Designing a minibinder against a glyoxalase-like protein from Actinomycetes

The target is a glyoxalase-like domain-containing protein from Actinomycetes, and the sequence used here may be just one domain of it. The binding site is a largely nonpolar patch formed by two helical stretches and the loops beside them.

Target sequence: MRRTTARTRDRKARSVPSPIRTVTVDCEDPYTLALFWGAVVGSPISNEDQPGANEALVETPHGQPNILFLQVPEKKTVKNRLHFDLGPNSASRDEEVERVIALGATLYADFRTDDGMGFVVLADPEGNEFCIERSDAELAATPRDREVD

Starting binder, 70 residues: GEAVIRHEVFAGNEIVLEIPVEKLTPETRLAMLEFLAGDPESEEEAEEMIRKFLEKHGEVFTAELEPLQR

Predicted structure:
Amino acid sequence: MRRTTARTRDRKARSVPSPIRTVTVDCEDPYTLALFWGAVVGSPISNEDQPGANEALVETPHGQPNILFLQVPEKKTVKNRLHFDLGPNSASRDEEVERVIALGATLYADFRTDDGMGFVVLADPEGNEFCIERSDAELAATPRDREVD
Amino acid sequence: GEAVIRHEVFAGNEIVLEIPVEKLTPETRLAMLEFLAGDPESEEEAEEMIRKFLEKHGEVFTAELEPLQR
Repeated sequence: MRRTTARTRDRKARSVPSPIRTVTVDCEDPYTLALFWGAVVGSPISNEDQPGANEALVETPHGQPNILFLQVPEKKTVKNRLHFDLGPNSASRDEEVERVIALGATLYADFRTDDGMGFVVLADPEGNEFCIERSDAELAATPRDREVD
Repeated sequence: GEAVIRHEVFAGNEIVLEIPVEKLTPETRLAMLEFLAGDPESEEEAEEMIRKFLEKHGEVFTAELEPLQR
């Protein structure tokens, strides 16, 4: 007994959206900026990345896009229209803010409130804005913040 | 105060780096970032990495290999 299945012109067998493989950040100094972001996300840069190189790569863990830094001649002149939102895992939001500032970020705007809500906007060493939000544990501890049915 | 940076490394270990905040200059921060880019795969590699770093920066940094406590 022989079974034959044919799927010619099966254009709907799987429709898989394109993944975001890489977030590319145009910058002045890829090496230094990649060192900063690698330390922030806990992913060391490649051994081949050298000071003065025109690109550098942060290889992120599974399930996250890599971050590629490319040298460009243009300087940042206005607020970025894209930014990262960081959700600390085990550290508190405030501990993560202190750590990331020690790594080289500067305070851009502080939206924290006395009840422990809110977030902080930092700038990376080249002035790119990003946010540090409350940690997963802090979000879970707040009775009304992320209520899910 | 002190900046305390924990760098997770091999097999449930971390390197704990400390520096007074007033000693974080562009130069010491770059040195710290380059150190944090290291990924030692053994206690021997980590201790050698720490030793080399402290030879150059031990006046402002401390660094120790510790078991990850979390």

Structures and outcomes alike are computed, with every effect judged from a predicted interface and nothing measured in the lab.

The starting binder meets the target mainly through its first helix, where R29, M32 and L33 gather around target L103. L33 also reaches target L35 and F36, while R29 and E34 supply hydrogen bonds. Outside that helix, binder L24 rests on target A102 and binder I5 on target R99. Each round makes one swap in the binder and is compared with the best design so far, which is replaced only when the variant does better.

The first round tries L36→F in the binder's first helix, where the leucine only grazes target A39 and L103. The swap is predicted to be deleterious. The phenylalanine sits against target L103, and binder I5 picks up target A102, so lost contacts do not explain the result. The ring may be awkward to accommodate here.

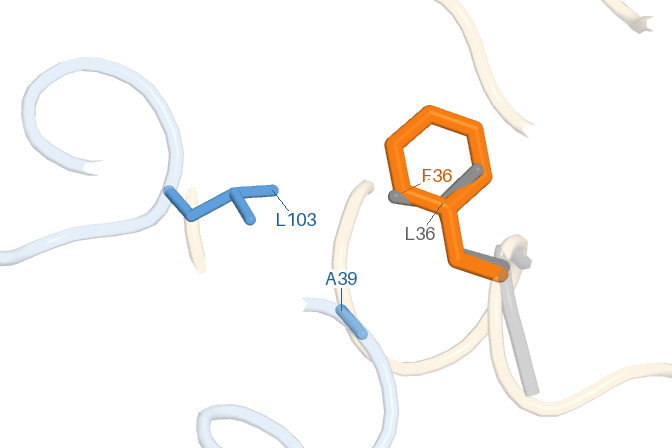
L36→F beside target A39 and L103, with the old side chain in gray, the new one in orange and the target's residues in blue. Each close-up shows one of several predicted models, with close polar atoms joined by dashes; some don't hold up in repeat predictions, and the text doesn't count them.

E34→M replaces a glutamate on the same helix that lies against target Y31 and hydrogen bonds to it. The modelled interface deteriorates sharply. The variant cannot be placed on the target with confidence. Methionine has a similar reach but no carboxylate, which suggests that nonpolar contact with the tyrosine is no substitute for the hydrogen bond.

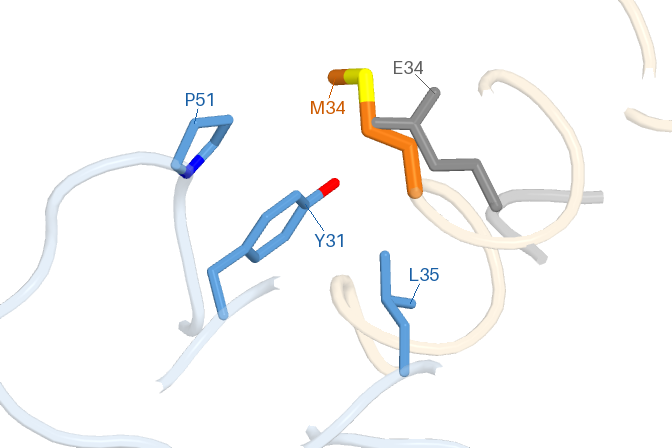
E34→M, laid onto the earlier design's pose, with target Y31, L35 and P51.

E34→K reverses the charge of that same partner of target Y31. This is predicted to impair binding. The lysine only brushes target Y31 and L35, and the hydrogen bond is gone, probably because an amine cannot stand in for a carboxylate as an acceptor. The contacts do not show why it costs less than methionine.

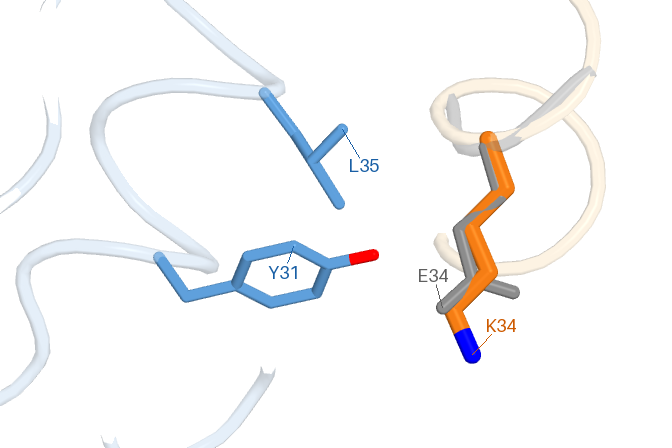
E34→K with target Y31 and L35.

With L36→Y, a tyrosine takes the place of the leucine that skims target A39 and L103. The modelled interface deteriorates. The tyrosine finds no lasting contact with the target, although binder I5 gains target A102 and binder R70 gains target S90. Both aromatic residues have now fared worse than leucine, hinting that a ring fits this position poorly.

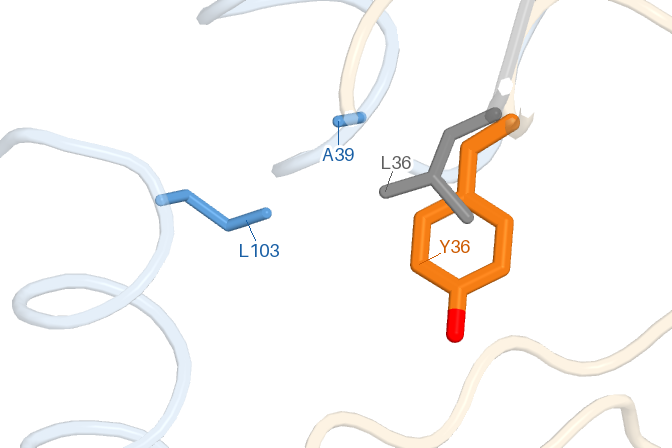
L36→Y with target A39 and L103.

L33→Y changes the first-helix leucine that nestles among target L35, F36 and L103. The swap is predicted to be strongly deleterious, and no reliable binding arrangement emerges. This leucine bridges the two target helices, and a rigid, bulkier side chain probably cannot fit between them without disturbing its neighbors.

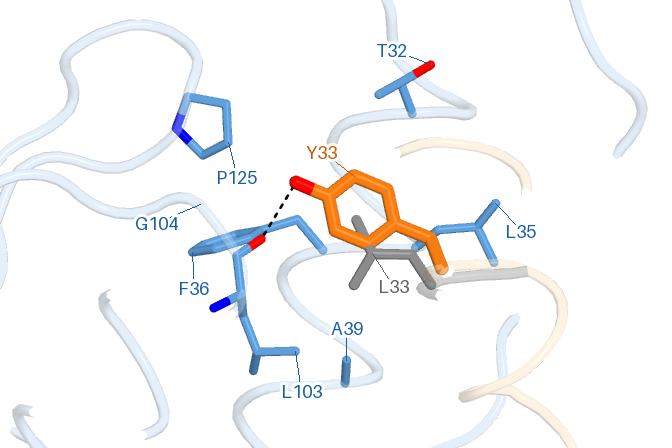
L33→Y with target T32, L35, F36, A39, L103, G104 and P125.

Next door, M32→F replaces a methionine that leans on target L103. Predicted binding is impaired. The phenylalanine still meets target L103, but binder L24, in the loop before the helix, comes away from target A102. A flexible methionine may settle into this space in a way that a ring cannot without shifting the loop.

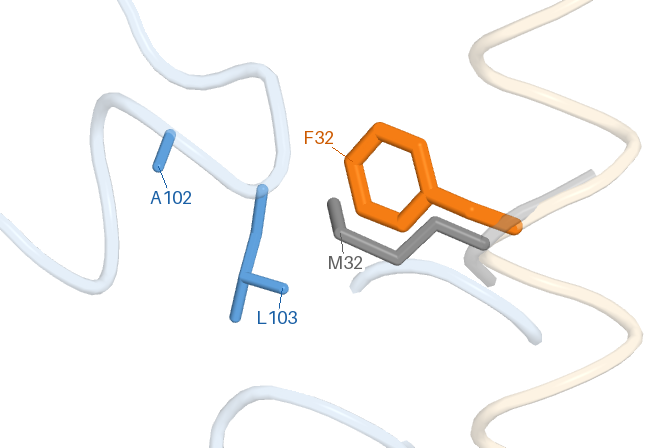
M32→F with target A102 and L103.

E34→D shortens by one carbon the acidic side chain that hydrogen bonds to target Y31. The modelled interface deteriorates severely, leaving the binder's position uncertain. Negative charge alone is evidently not enough. Taken with methionine and lysine, this suggests that the position needs both a carboxylate and the reach of glutamate.

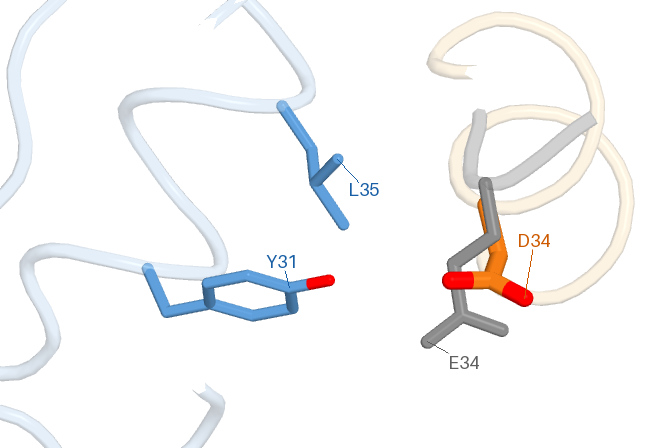
E34→D with target Y31 and L35.

R29→K alters the first-helix arginine that hydrogen bonds to the backbone of target A102 and lies across target L103 and G104. It is predicted to impair binding greatly. No dependable pose is found, even though the positive charge is kept. Arginine's flat guanidinium group can donate hydrogen bonds while resting against a surface, and lysine's shorter side chain probably cannot do both at this helix end.

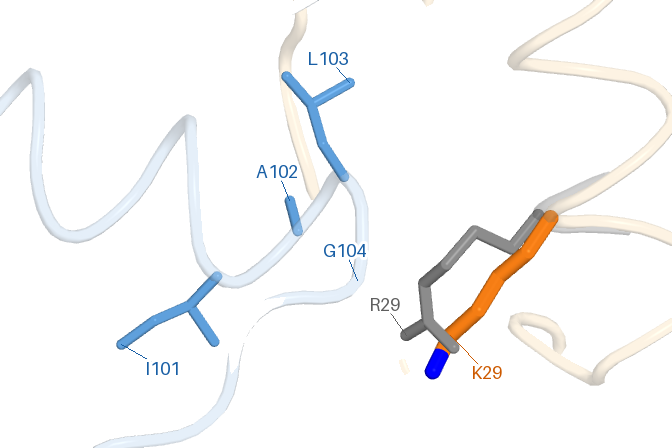
R29→K with target I101, A102, L103 and G104.

E18→R reverses a charge on the binder's second strand, where the glutamate has no persistent contact with the target. The modelled interface improves, and the swap is carried forward in the best design so far. The arginine also stays clear of the target, so the contacts offer no explanation. An effect on the binder's own fold or overall charge is possible.

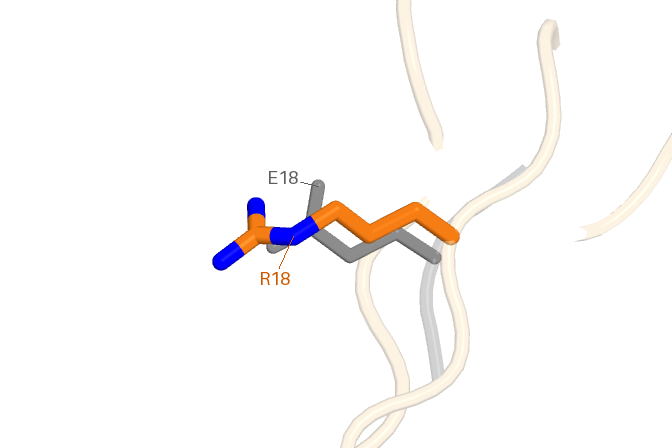
E18→R, with no target residue close enough to be drawn.

A37→L enlarges a first-helix alanine that lightly touches target L35 and P44. The swap is predicted to be highly deleterious. The leucine presses on target L35 and I45, but binder E34 no longer lies against target Y31. The added bulk probably props the helix away from the target, trading an important contact for less useful ones.

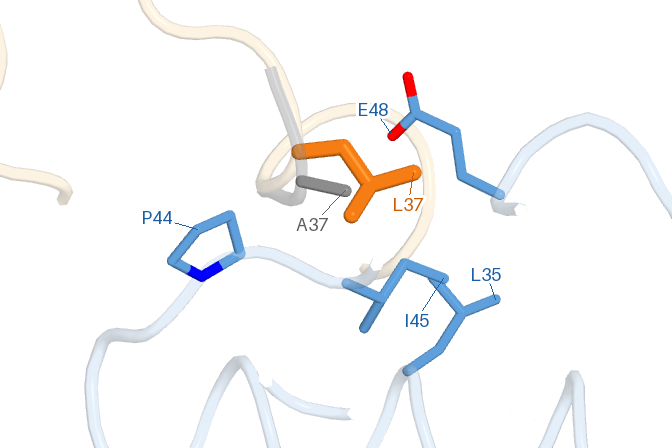
A37→L with target L35, P44, I45 and E48.

R29→L puts a branched, nonpolar residue in place of the arginine that bonds to the backbone of target A102 and covers target L103 and G104. The modelled interface deteriorates a great deal. The complex has no well-defined pose. Leucine could in principle suit the nonpolar target L103, but it lacks arginine's length and has no side-chain donor for the backbone carbonyl.

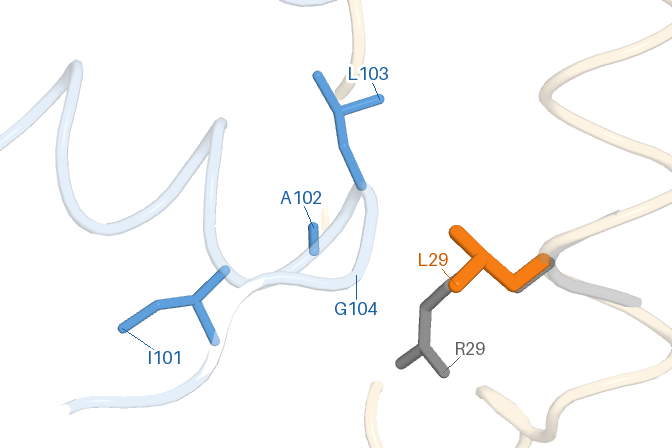
R29→L, laid onto the earlier design's pose, with target I101, A102, L103 and G104.

L36→M changes a leucine that, in the best design so far, makes glancing contact with target A39, P44 and L103. The prediction is that it impairs binding. Methionine fits more closely against target A39 and L103, while binder I5 loses target R99. Since this flexible chain falls short as both rings did, leucine's compact, branched shape may be what suits the position.

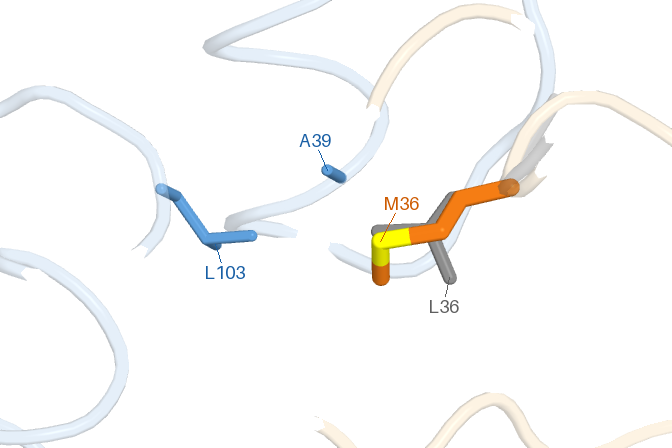
L36→M with target A39 and L103.

I5→V removes one carbon from the residue on the binder's first strand that rests on target R99. This is predicted to be beneficial, and V5 joins R18 in the best design so far. The valine gives up target R99 and only skims target A102 and L103. The contacts give no clear reason for the gain, though a smaller side chain that favors strands may let the binder settle more comfortably.

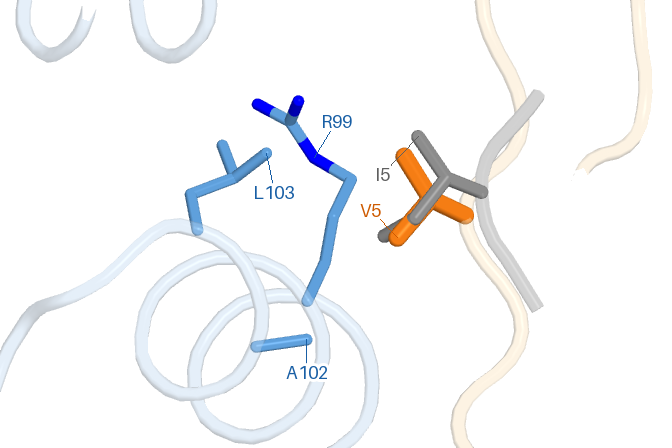
I5→V with target R99, A102 and L103.

K52→R exchanges one positive residue for another in the binder's second helix, where the lysine makes no consistent target contact. The modelled interface deteriorates. The arginine does not engage the target either, so the cause cannot be read from the contacts.

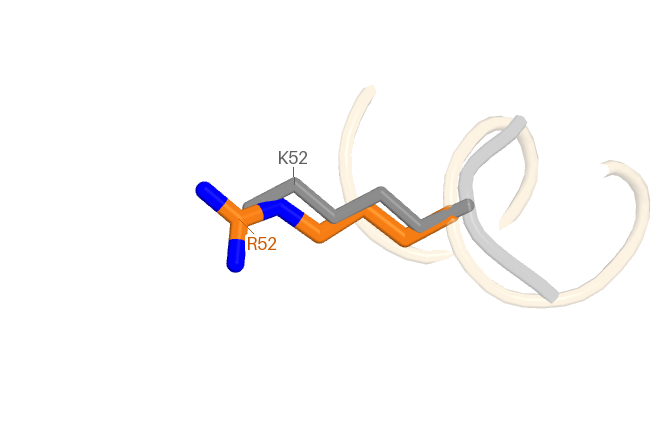
K52→R, with no target residue close enough to be drawn.

D39→Y falls in the loop after the binder's first helix, where the aspartate has no stable contact with the target. It is predicted to improve binding, and Y39 is kept alongside V5 and R18. The tyrosine lies along target G42, S43 and P44 and hydrogen bonds to the backbone of S43. Aromatic rings pair well with proline and with the exposed backbone around glycine, so the gain probably comes from extending the interface onto this target loop.

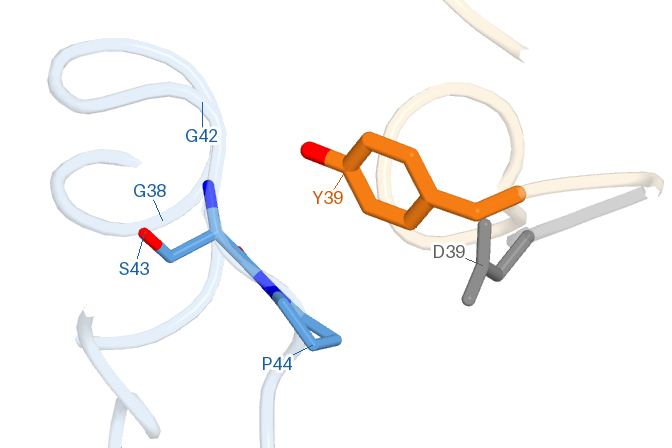
D39→Y with target G38, G42, S43 and P44.

R29→M substitutes a long, uncharged chain for the arginine that spans target L103 and G104 and bonds to the backbone of target A102. The swap is predicted to be severely deleterious. As with lysine and leucine, the binder cannot be positioned with confidence. Neither charge nor a nonpolar chain is sufficient, which points to the guanidinium group and its hydrogen bond as the likely requirement.

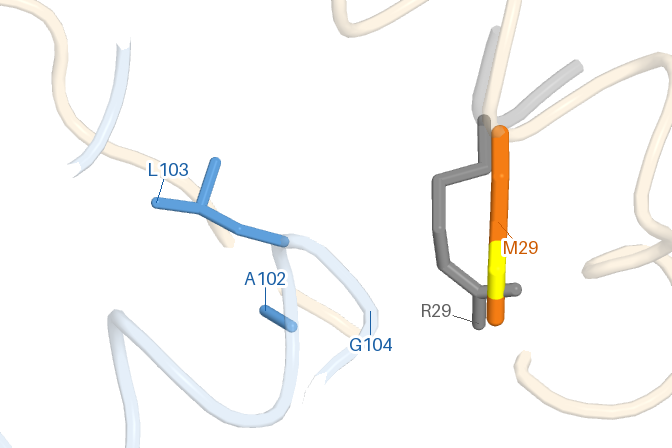
R29→M with target A102, L103 and G104.

L33→F puts a ring with no hydroxyl in place of the leucine held by target L35, F36 and L103. The modelled interface deteriorates markedly. Phenylalanine keeps those partners and adds target T32, and binder V5 moves onto target A102. However, binder L24 loses target A102, and binder R29 lifts off target L103 and G104. The ring seems to wedge that side of the interface open, suggesting that bulk was also the problem with tyrosine.

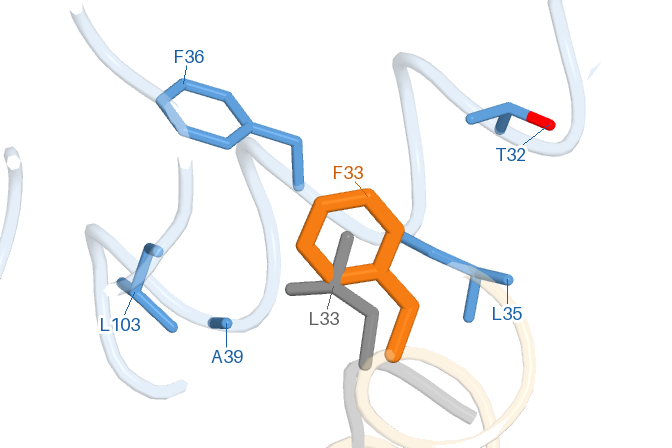
L33→F with target T32, L35, F36, A39 and L103.

Y39→Q replaces the loop tyrosine that covers target G42, S43 and P44 and bonds to the backbone of S43. This is predicted to impair binding. Glutamine retains only target P44 and makes no such hydrogen bond. Binder R70 gains a hydrogen bond to the backbone of target S90 and a salt bridge with target E95, but these do not make up the difference. Tyrosine's advantage over both aspartate and glutamine probably lies in combining a broad ring with a hydrogen-bonding tip.

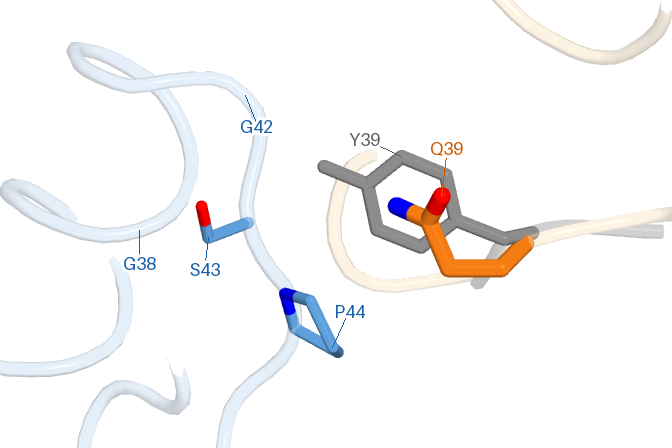
Y39→Q with target G38, G42, S43 and P44.

The best design overall carries I5→V + E18→R + D39→Y. Its predicted interface is confident and is a large improvement on that of the starting binder.

Final binder: GEAVVRHEVFAGNEIVLRIPVEKLTPETRLAMLEFLAGYPESEEEAEEMIRKFLEKHGEVFTAELEPLQR

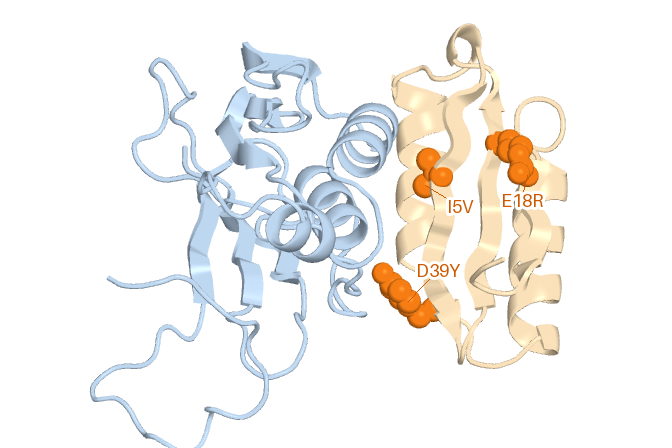
The whole final complex, with the target in pale blue, the binder in pale orange and the side chains that differ from the start as orange spheres.

For this target, the predictions favor a binder helix with a closely fitted nonpolar center and two specific polar anchors. Binder position 29 needs arginine to hydrogen bond to the backbone of target A102 and lie over target L103 and G104. Position 34 needs glutamate, with its full reach, to meet target Y31. Between them, leucine at 33 fits among target L35, F36 and L103, and methionine at 32 rests on target L103. Leucine at 36 sits on target A39, and alanine at 37 leaves room for the helix to lie close.

Beyond the helix, binder L24 supports the contact with target A102, and the predictions favor tyrosine at 39 to cover the target loop from G42 to P44 and bond to its backbone. They also prefer valine at 5, arginine at 18 and lysine at 52, for reasons the contacts leave open.

The changes to avoid are aromatic rings at binder positions 32, 33 and 36, methionine at 36, extra bulk at 37, and even conservative replacements of R29 or E34. In these models, added contacts often come at the expense of existing ones, and the better use of a large side chain is at the edge of the interface, where it can reach new target surface while the central helix keeps its fit.